Student: The target is a mobilization protein from Acetobacter, possibly just one domain of it: MRRDVAERLLDAEAEVERAELRVRLAQAKAEQARCRVEKLRARTQRNEARRKIVLGSVILLAPPEAYEEVLSELLPLMRESDRALVTSSSEGDNHRRDTQRKAILGGAFITAARDRGDFRELLNTLIRCLERPHDIALFKGWTL

The starting binder is a nanobody, numbered sequentially along its chain: EVQLVESGGGLVQAGGSLRLSCVASGITLGNGPLAWYRQPPGNERDWVATIMADLTWYADSVKGRFTVSRDNAKNTLYLQMNSLEPEDTATYYCWDGRRQIWGQGTLVTVSS

Co-folded model of the target and the binder:
């Protein structure tokens, strides 16, 4: 049975339209996936920063005399400006500067723990000192 | 009410031993940083020892003679003091670093 040219044209146009819809759908799915990746990367970076602050906070709760030996081994891992912030008096500091001090201490500590088993054991001890549920959750399933 | 209460102080001869206890009520000591300090008569409060989970630190003047420990089932911090010297005479305080609270102190007097 012969189909006329007009019917074949409509069929071809419909085929193109369906193909274009499939492409638009695939592009939308790809964009959603890229968005999820960006959100997960941002969350990962935030959690890394929060872990440093939390660990630094635990270290700073101990009397300075108790951690002086540990601190002396962390200082070489820091930038010079960071060393100044960590060793200076905290009297009169605002919240942002206090948070920076904590993050620097926690970051240096994690760096040391990657290379040294004694610092890795101390890291595990500091994690066991955590009490707040959301602090504990930051380290659930976390490895160096 | 949150409290730290020290006990076990008293008079002891040089060379002797005492065990101090610090019982917490209203809070759980847990694995957080805990410390002993001491204040000799007429002097400032000096750090003695700290415990965080399994780790301990000691002032040089007490290393080898004093041992800090914790019993979480009894919610109690301990300080075992051996080979006591007259220079150890002080009021001993326990300290919870997380909550920044002090006990009321227990007096230790070491006679020569």
């Amino acid at each position: 049975m012969r189909r006329d040219v007009a019917e074949r044209l409509l069929d071809a146009e419909a085929e193109v339209e369906r193909a274009e819809l499939r492409v638009r759908l695939a592009q939308a799915k790809a964009e959603q996936a890229r968005c999820r990746v960006e959100k997960l990367r941002a969350r990962t970076q935030r959690n890394e920063a929060r872990r440093k602050i939390v660990l630094g906070s635990v270290i700073l709760l101990a009397p300075p005399e108790a951690y002086e030996e540990v601190l002396s081994e962390l200082l070489p891992l820091m930038r010079e400006s960071d060393r100044a912030l960590v060793t200076s008096s905290s009297e009169g500091d605002n919240h942002r500067r206090d948070t920076q001090r904590k993050a620097i201490l926690g970051g240096a500590f994690i760096t040391a723990a990657r290379d040294r088993g004694d610092f890795r054991e101390l890291l595990n001890t500091l994690i066991r000192c955590l009490e707040r549920p959301h602090d504990i959750a930051l380290f659930k399933g976390w490895t160096l | 009410e949150v409290q730290l209460v020290e006990s076990g102080g008293g008079l002891v001869q040089a060379g002797g031993s005492l065990r101090l206890s610090c019982v917490a009520s209203g809070i759980t000591l847990g694995n957080g940083p805990l410390a002993w300090y001491r204040q000799p008569p007429g002097n400032e409060r000096d750090w003695v020892a700290t415990i965080m989970a399994d780790l301990t630190w000691y002032a040089d003047s007490v290393k080898g003679r004093f041992t800090v420990s914790r019993d979480n089932a009894k919610n109690t911090l301990y300080l075992q003091m051996n080979s006591l010297e007259p220079e150890d005479t002080a009021t001993y305080y326990c300290w919870d670093g997380r909550r920044q609270i002090w006990g009321q102190g227990t007096l230790v007097t070491v006679s020569s």

How does it sit?

Tutor: All structures and effects here are computed, not measured. The binder's framework and CDR2, with Pro33 and Trp95, cover the target's stretch from Leu61 to Ala66. All three CDRs reach a second stretch, Leu122 to Glu131, where the binder's Asp54 pairs with Arg128, and its Arg98 and Arg99 with Glu131. Each variant is compared with the parent, the best design so far.

Student: Met52 in CDR2 rests against the target's Leu126 and Cys129. Which way does binding move with M52K?

Tutor: Sharply downward in the prediction, leaving no reliable pose. Burying a charge in this nonpolar patch is probably costly.

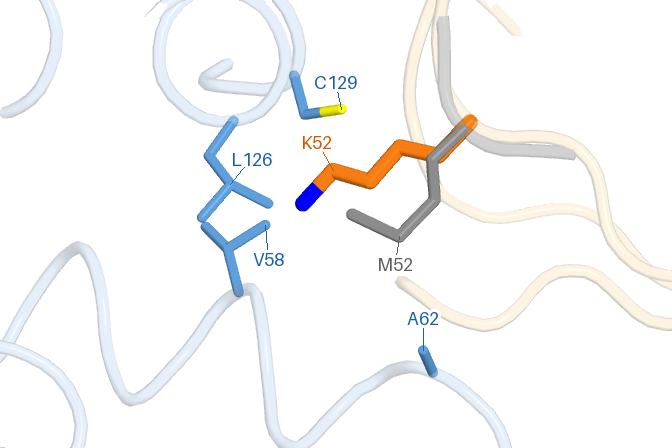
M52K laid onto the parent's pose near target Leu126 and Cys129, with the old side chain gray, the new one orange and the target's residues blue. Here and below, any dashes link polar atoms that lie close in one sampled model; the description keeps to bonds found in a majority of the models.

Student: Gly32 in CDR1 only grazes the target's Cys129. Does G32N tend to improve or spoil binding?

Tutor: It improves predicted binding, and this variant becomes the parent. Asn32 makes no consistent target contact, so contacts don't explain the gain. It may steady the loop.

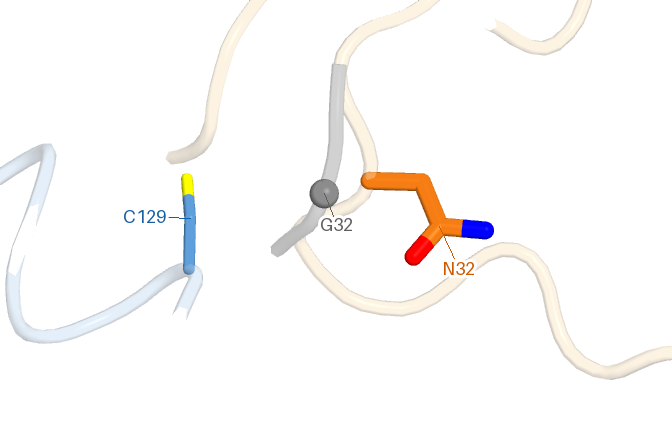
G32N beside target Cys129.

Student: Next door, Pro33 lies against the target's Leu61. Does P33A make it bind better?

Tutor: No, it is predicted to bind far worse, with no dependable placement. Proline's ring probably both stiffens CDR1 and supplies nonpolar contact.

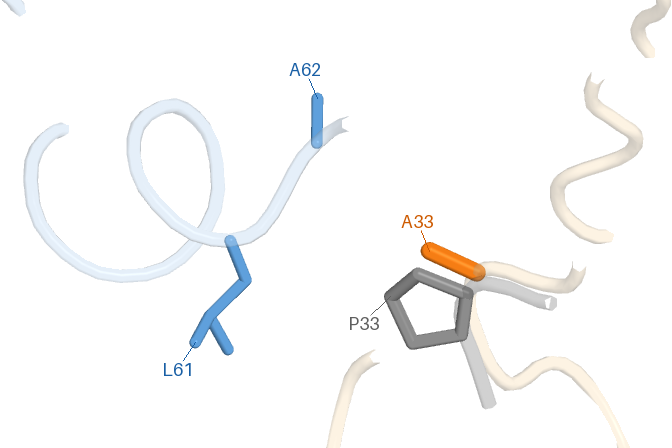
P33A near target Leu61 and Ala62.

Student: Arg98 in CDR3 hydrogen-bonds to the target's Cys129 backbone, and lies along Glu131 in a salt bridge. Where does R98I take binding?

Tutor: Far down, and the modelled pose becomes uncertain. Isoleucine's side chain can make neither polar interaction.

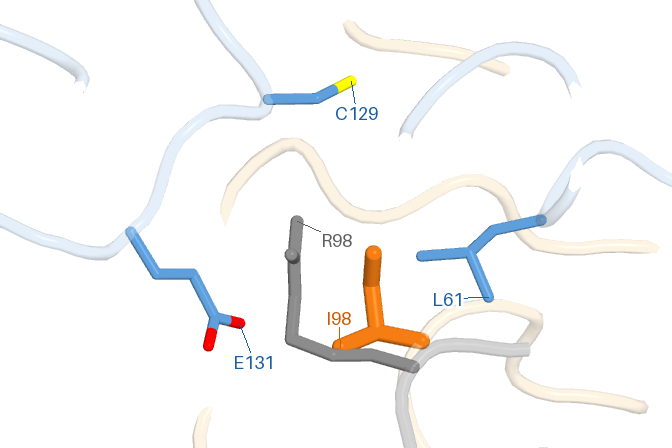
R98I near target Cys129 and Glu131.

Student: Does M52L help or hurt, given methionine's contacts with the target's Leu126 and Cys129?

Tutor: It hurts predicted binding. Leu52 keeps Cys129 but loses Leu126, perhaps because a branched chain reaches less far.

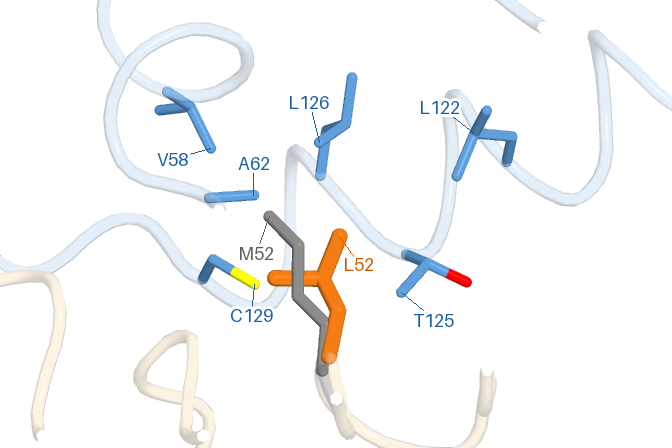
M52L among target Thr125, Leu126 and Cys129.

Student: Gly97 in CDR3 just brushes the target's Leu61. Is G97M an improvement?

Tutor: No, computed binding falls. Met97 settles against Leu61, and the binder's Trp57 gains the target's Pro63. But Trp47 loses the target's Ala66, Trp57 loses Leu122 and Trp95 loses Pro63, suggesting that the bulk shifts the binder.

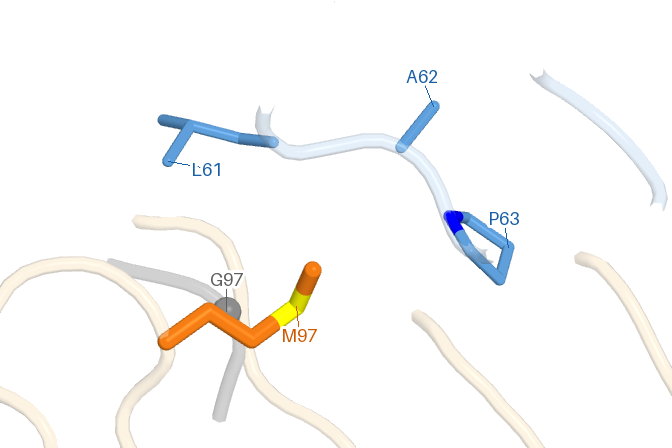
G97M beside target Leu61, Ala62 and Pro63.

Student: Thr50 in CDR2 touches the target's Ala66. Which direction with T50W?

Tutor: Downward, as modelled. Trp50 covers the target's Ala62, Pro63 and Ala66, but the binder's Trp47 and Trp57 both lose Ala66. The large ring seems to crowd out its neighbors.

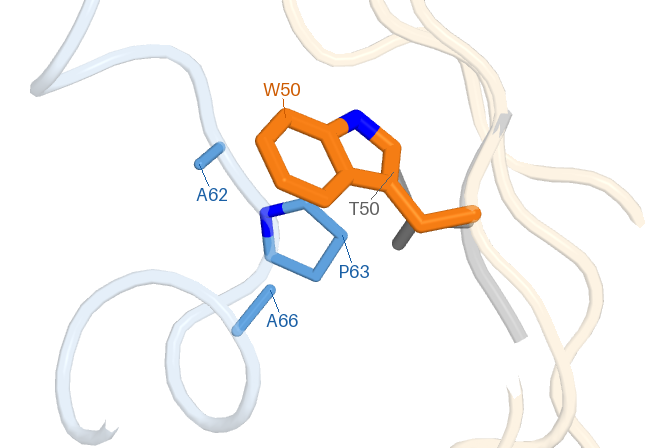
T50W with target Ala62, Pro63 and Ala66.

Student: Does R98L improve or spoil binding, replacing the arginine that holds the target's Cys129 and Glu131?

Tutor: It spoils predicted binding badly, and no convincing pose emerges. As with isoleucine, nonpolar bulk apparently cannot replace those bonds.

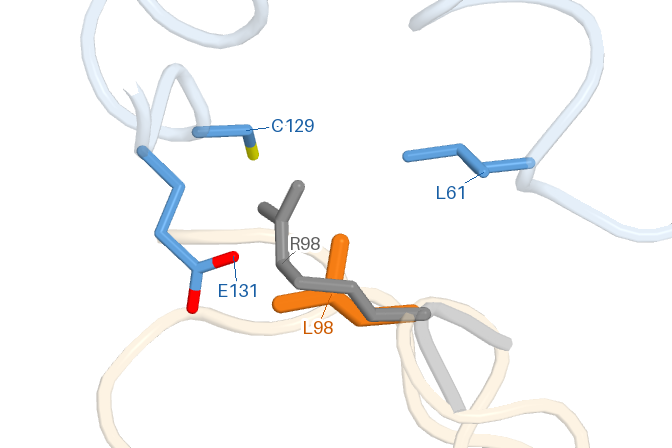
R98L laid onto the parent's pose near target Cys129 and Glu131.

Student: Asn31 in CDR1 hydrogen-bonds to the target's Arg128 backbone and touches Cys129. Does N31R bind better?

Tutor: No, the prediction is far worse, without a trustworthy pose. A long, positive side chain may miss that backbone bond and repel Arg128.

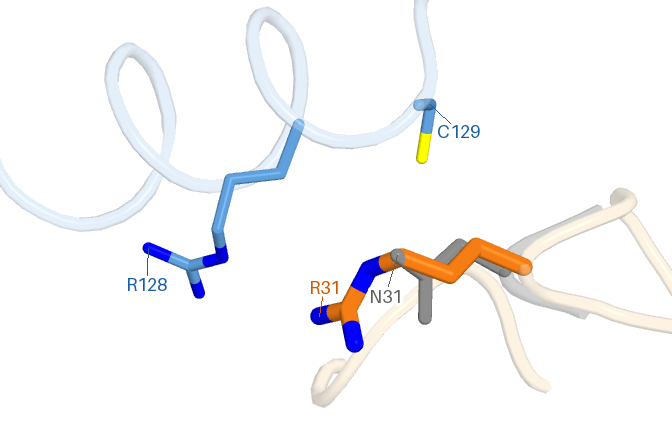
N31R near target Arg128 and Cys129.

Student: R98K replaces the arginine at the target's Cys129 and Glu131 with another positive residue. Which way does binding go?

Tutor: Steeply down in the prediction, with the placement unresolved. Charge alone seems insufficient: arginine's broad guanidinium group can engage two partners in a way lysine's shorter reach and single amine may not.

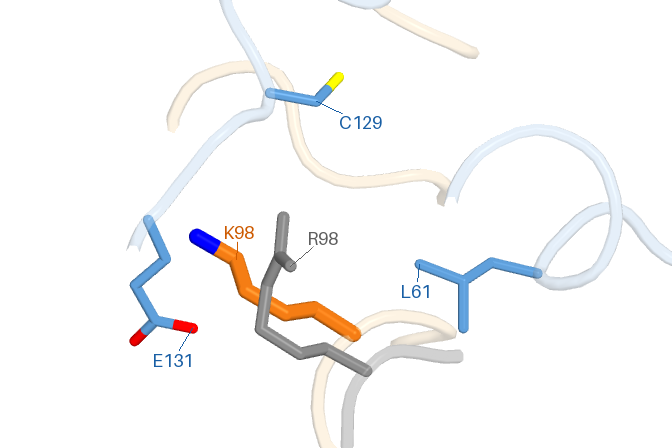
R98K near target Cys129 and Glu131.

Student: Does G97L help or harm, where glycine skims the target's Leu61?

Tutor: It harms computed binding. Leu97 hardly meets Leu61 either, and the binder's Trp47, Trp57 and Trp95 lose the same contacts as with methionine. The position probably needs glycine's small size or backbone freedom.

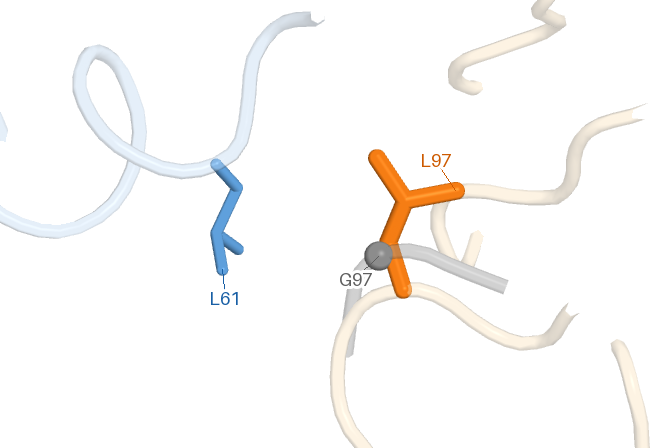
G97L beside target Leu61.

Student: Is M52Q better than methionine against the target's Leu126 and Cys129?

Tutor: No, predicted binding drops. Gln52 keeps both contacts and hydrogen-bonds to the target's Tyr67, while the binder's Trp57 trades Leu122 for Tyr67. The new bond may not repay the cost of burying a polar amide.

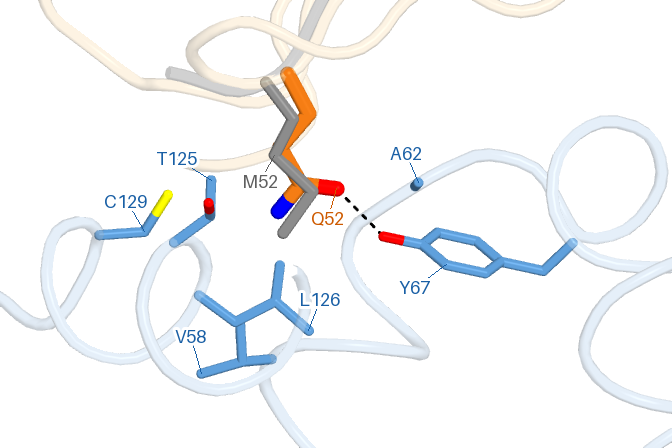
M52Q among target Tyr67, Leu126 and Cys129.

Student: And which direction with M52I, at that same Leu126 and Cys129 patch?

Tutor: Downward, by prediction. Ile52 touches the target's Thr125 instead of those two, and the binder's Asn31 loses its bond to the Arg128 backbone. Shape seems to matter as well as hydrophobicity.

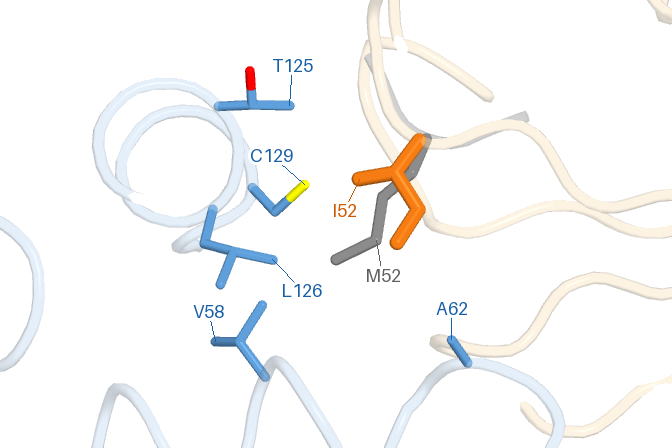
M52I among target Thr125, Leu126 and Cys129.

Student: Does M52T improve or spoil what methionine does at the target's Leu126 and Cys129?

Tutor: Modelled binding suffers greatly, and no firm pose remains. Threonine is short, branched and polar, so it likely combines the drawbacks seen there.

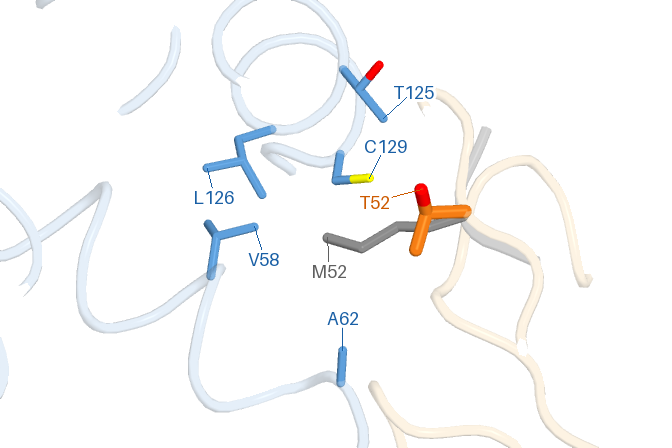
M52T laid onto the parent's pose near target Leu126 and Cys129.

Student: Asn31 meets the target's Arg128 backbone and Cys129. Does the similarly sized N31D bind better?

Tutor: No, it is expected to bind far worse, with no clear pose. Aspartate lacks the amide that can donate a hydrogen bond to a backbone carbonyl. Since both charges fare badly here, that neutral amide may be what matters.

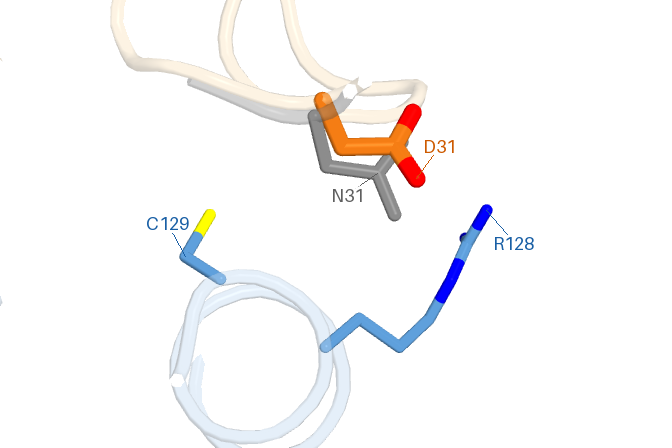
N31D laid onto the parent's pose near target Arg128 and Cys129.

Student: Where does binding go with N31F, which puts a ring in place of that amide at the target's Arg128 and Cys129?

Tutor: Down in the prediction, though less than with either charge. Phe31 lies against both residues, and the binder's Trp95 gains the target's Ala62. Packing seems to compensate only partly for the missing hydrogen bond.

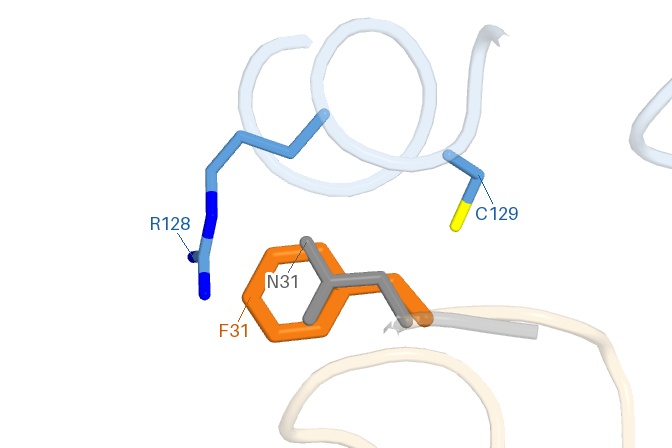
N31F against target Arg128 and Cys129.

Student: Trp57 in CDR2 hydrogen-bonds to the target's Ala66 backbone and touches Ala66 and Leu122. Does W57L help or hurt?

Tutor: It helps predicted binding, giving a new parent that also carries G32N. Leu57 keeps only the Ala66 packing, and the binder's Leu55 loses Leu122 too. However, its Tyr37 gains a hydrogen bond to the target's Glu65, and Trp95 reaches Ala62. A smaller side chain may let the framework settle better.

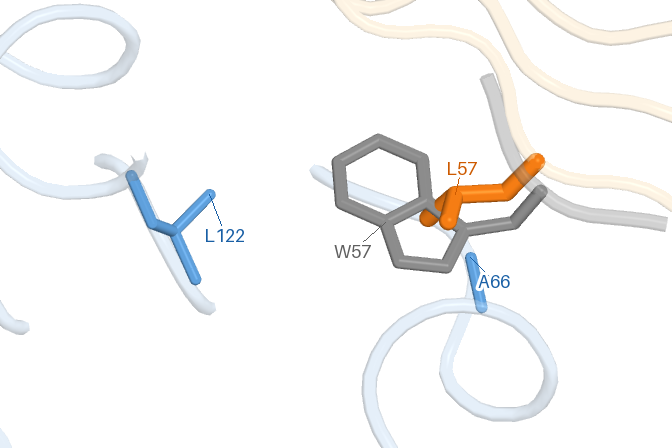
W57L with target Ala66 and Leu122.

Student: Leu57 now rests on the target's Ala66. Does L57G improve binding?

Tutor: No, computed binding falls sharply, and the pose is no longer credible. Glycine removes the side chain covering Ala66 and may loosen CDR2, so shrinking seems useful only up to a point.

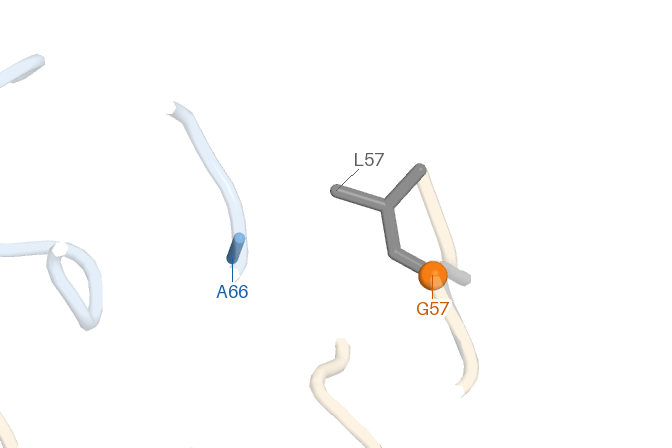
L57G laid onto the parent's pose near target Ala66.

Student: Which design comes out best overall?

Tutor: The one carrying G32N and W57L. It is predicted to bind far better than the start, although its modelled interface is only moderately certain.

Its sequence is: EVQLVESGGGLVQAGGSLRLSCVASGITLGNNPLAWYRQPPGNERDWVATIMADLTLYADSVKGRFTVSRDNAKNTLYLQMNSLEPEDTATYYCWDGRRQIWGQGTLVTVSS

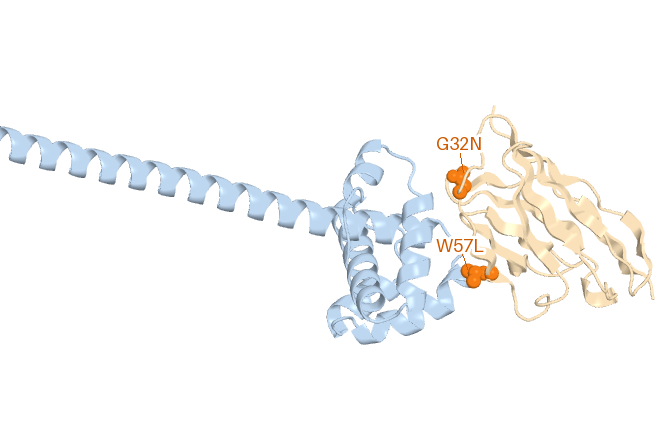
The final complex, with the target pale blue, the binder pale orange and the side chains that differ from the start as orange spheres.

Student: So what does this target want from a binder?

Tutor: The predictions favor precise polar partners around the target's Arg128, Cys129 and Glu131. The binder's Arg98 holds the Cys129 backbone and Glu131, and its Asn31 bonds to the Arg128 backbone. Even close substitutes fare much worse. Asp54 also pairs with Arg128, though no variant tests it.

Beside these, they favor well-fitted, mostly nonpolar packing: slender, unbranched Met52 at the target's Cys129, rigid Pro33 at Leu61, and compact Thr50 and medium-sized Leu57 at Ala66. The binder's Tyr37, Trp47 and Trp95, also untested, surround the target's Pro63. Asparagine is preferred to glycine at binder position 32, for reasons the contacts leave open.

The predictions argue against charge at binder position 31, charged, polar or branched residues at 52, bulk at 50 or 97, and stripping 57 down to glycine. A new contact counts for little here if it displaces those its neighbors already make.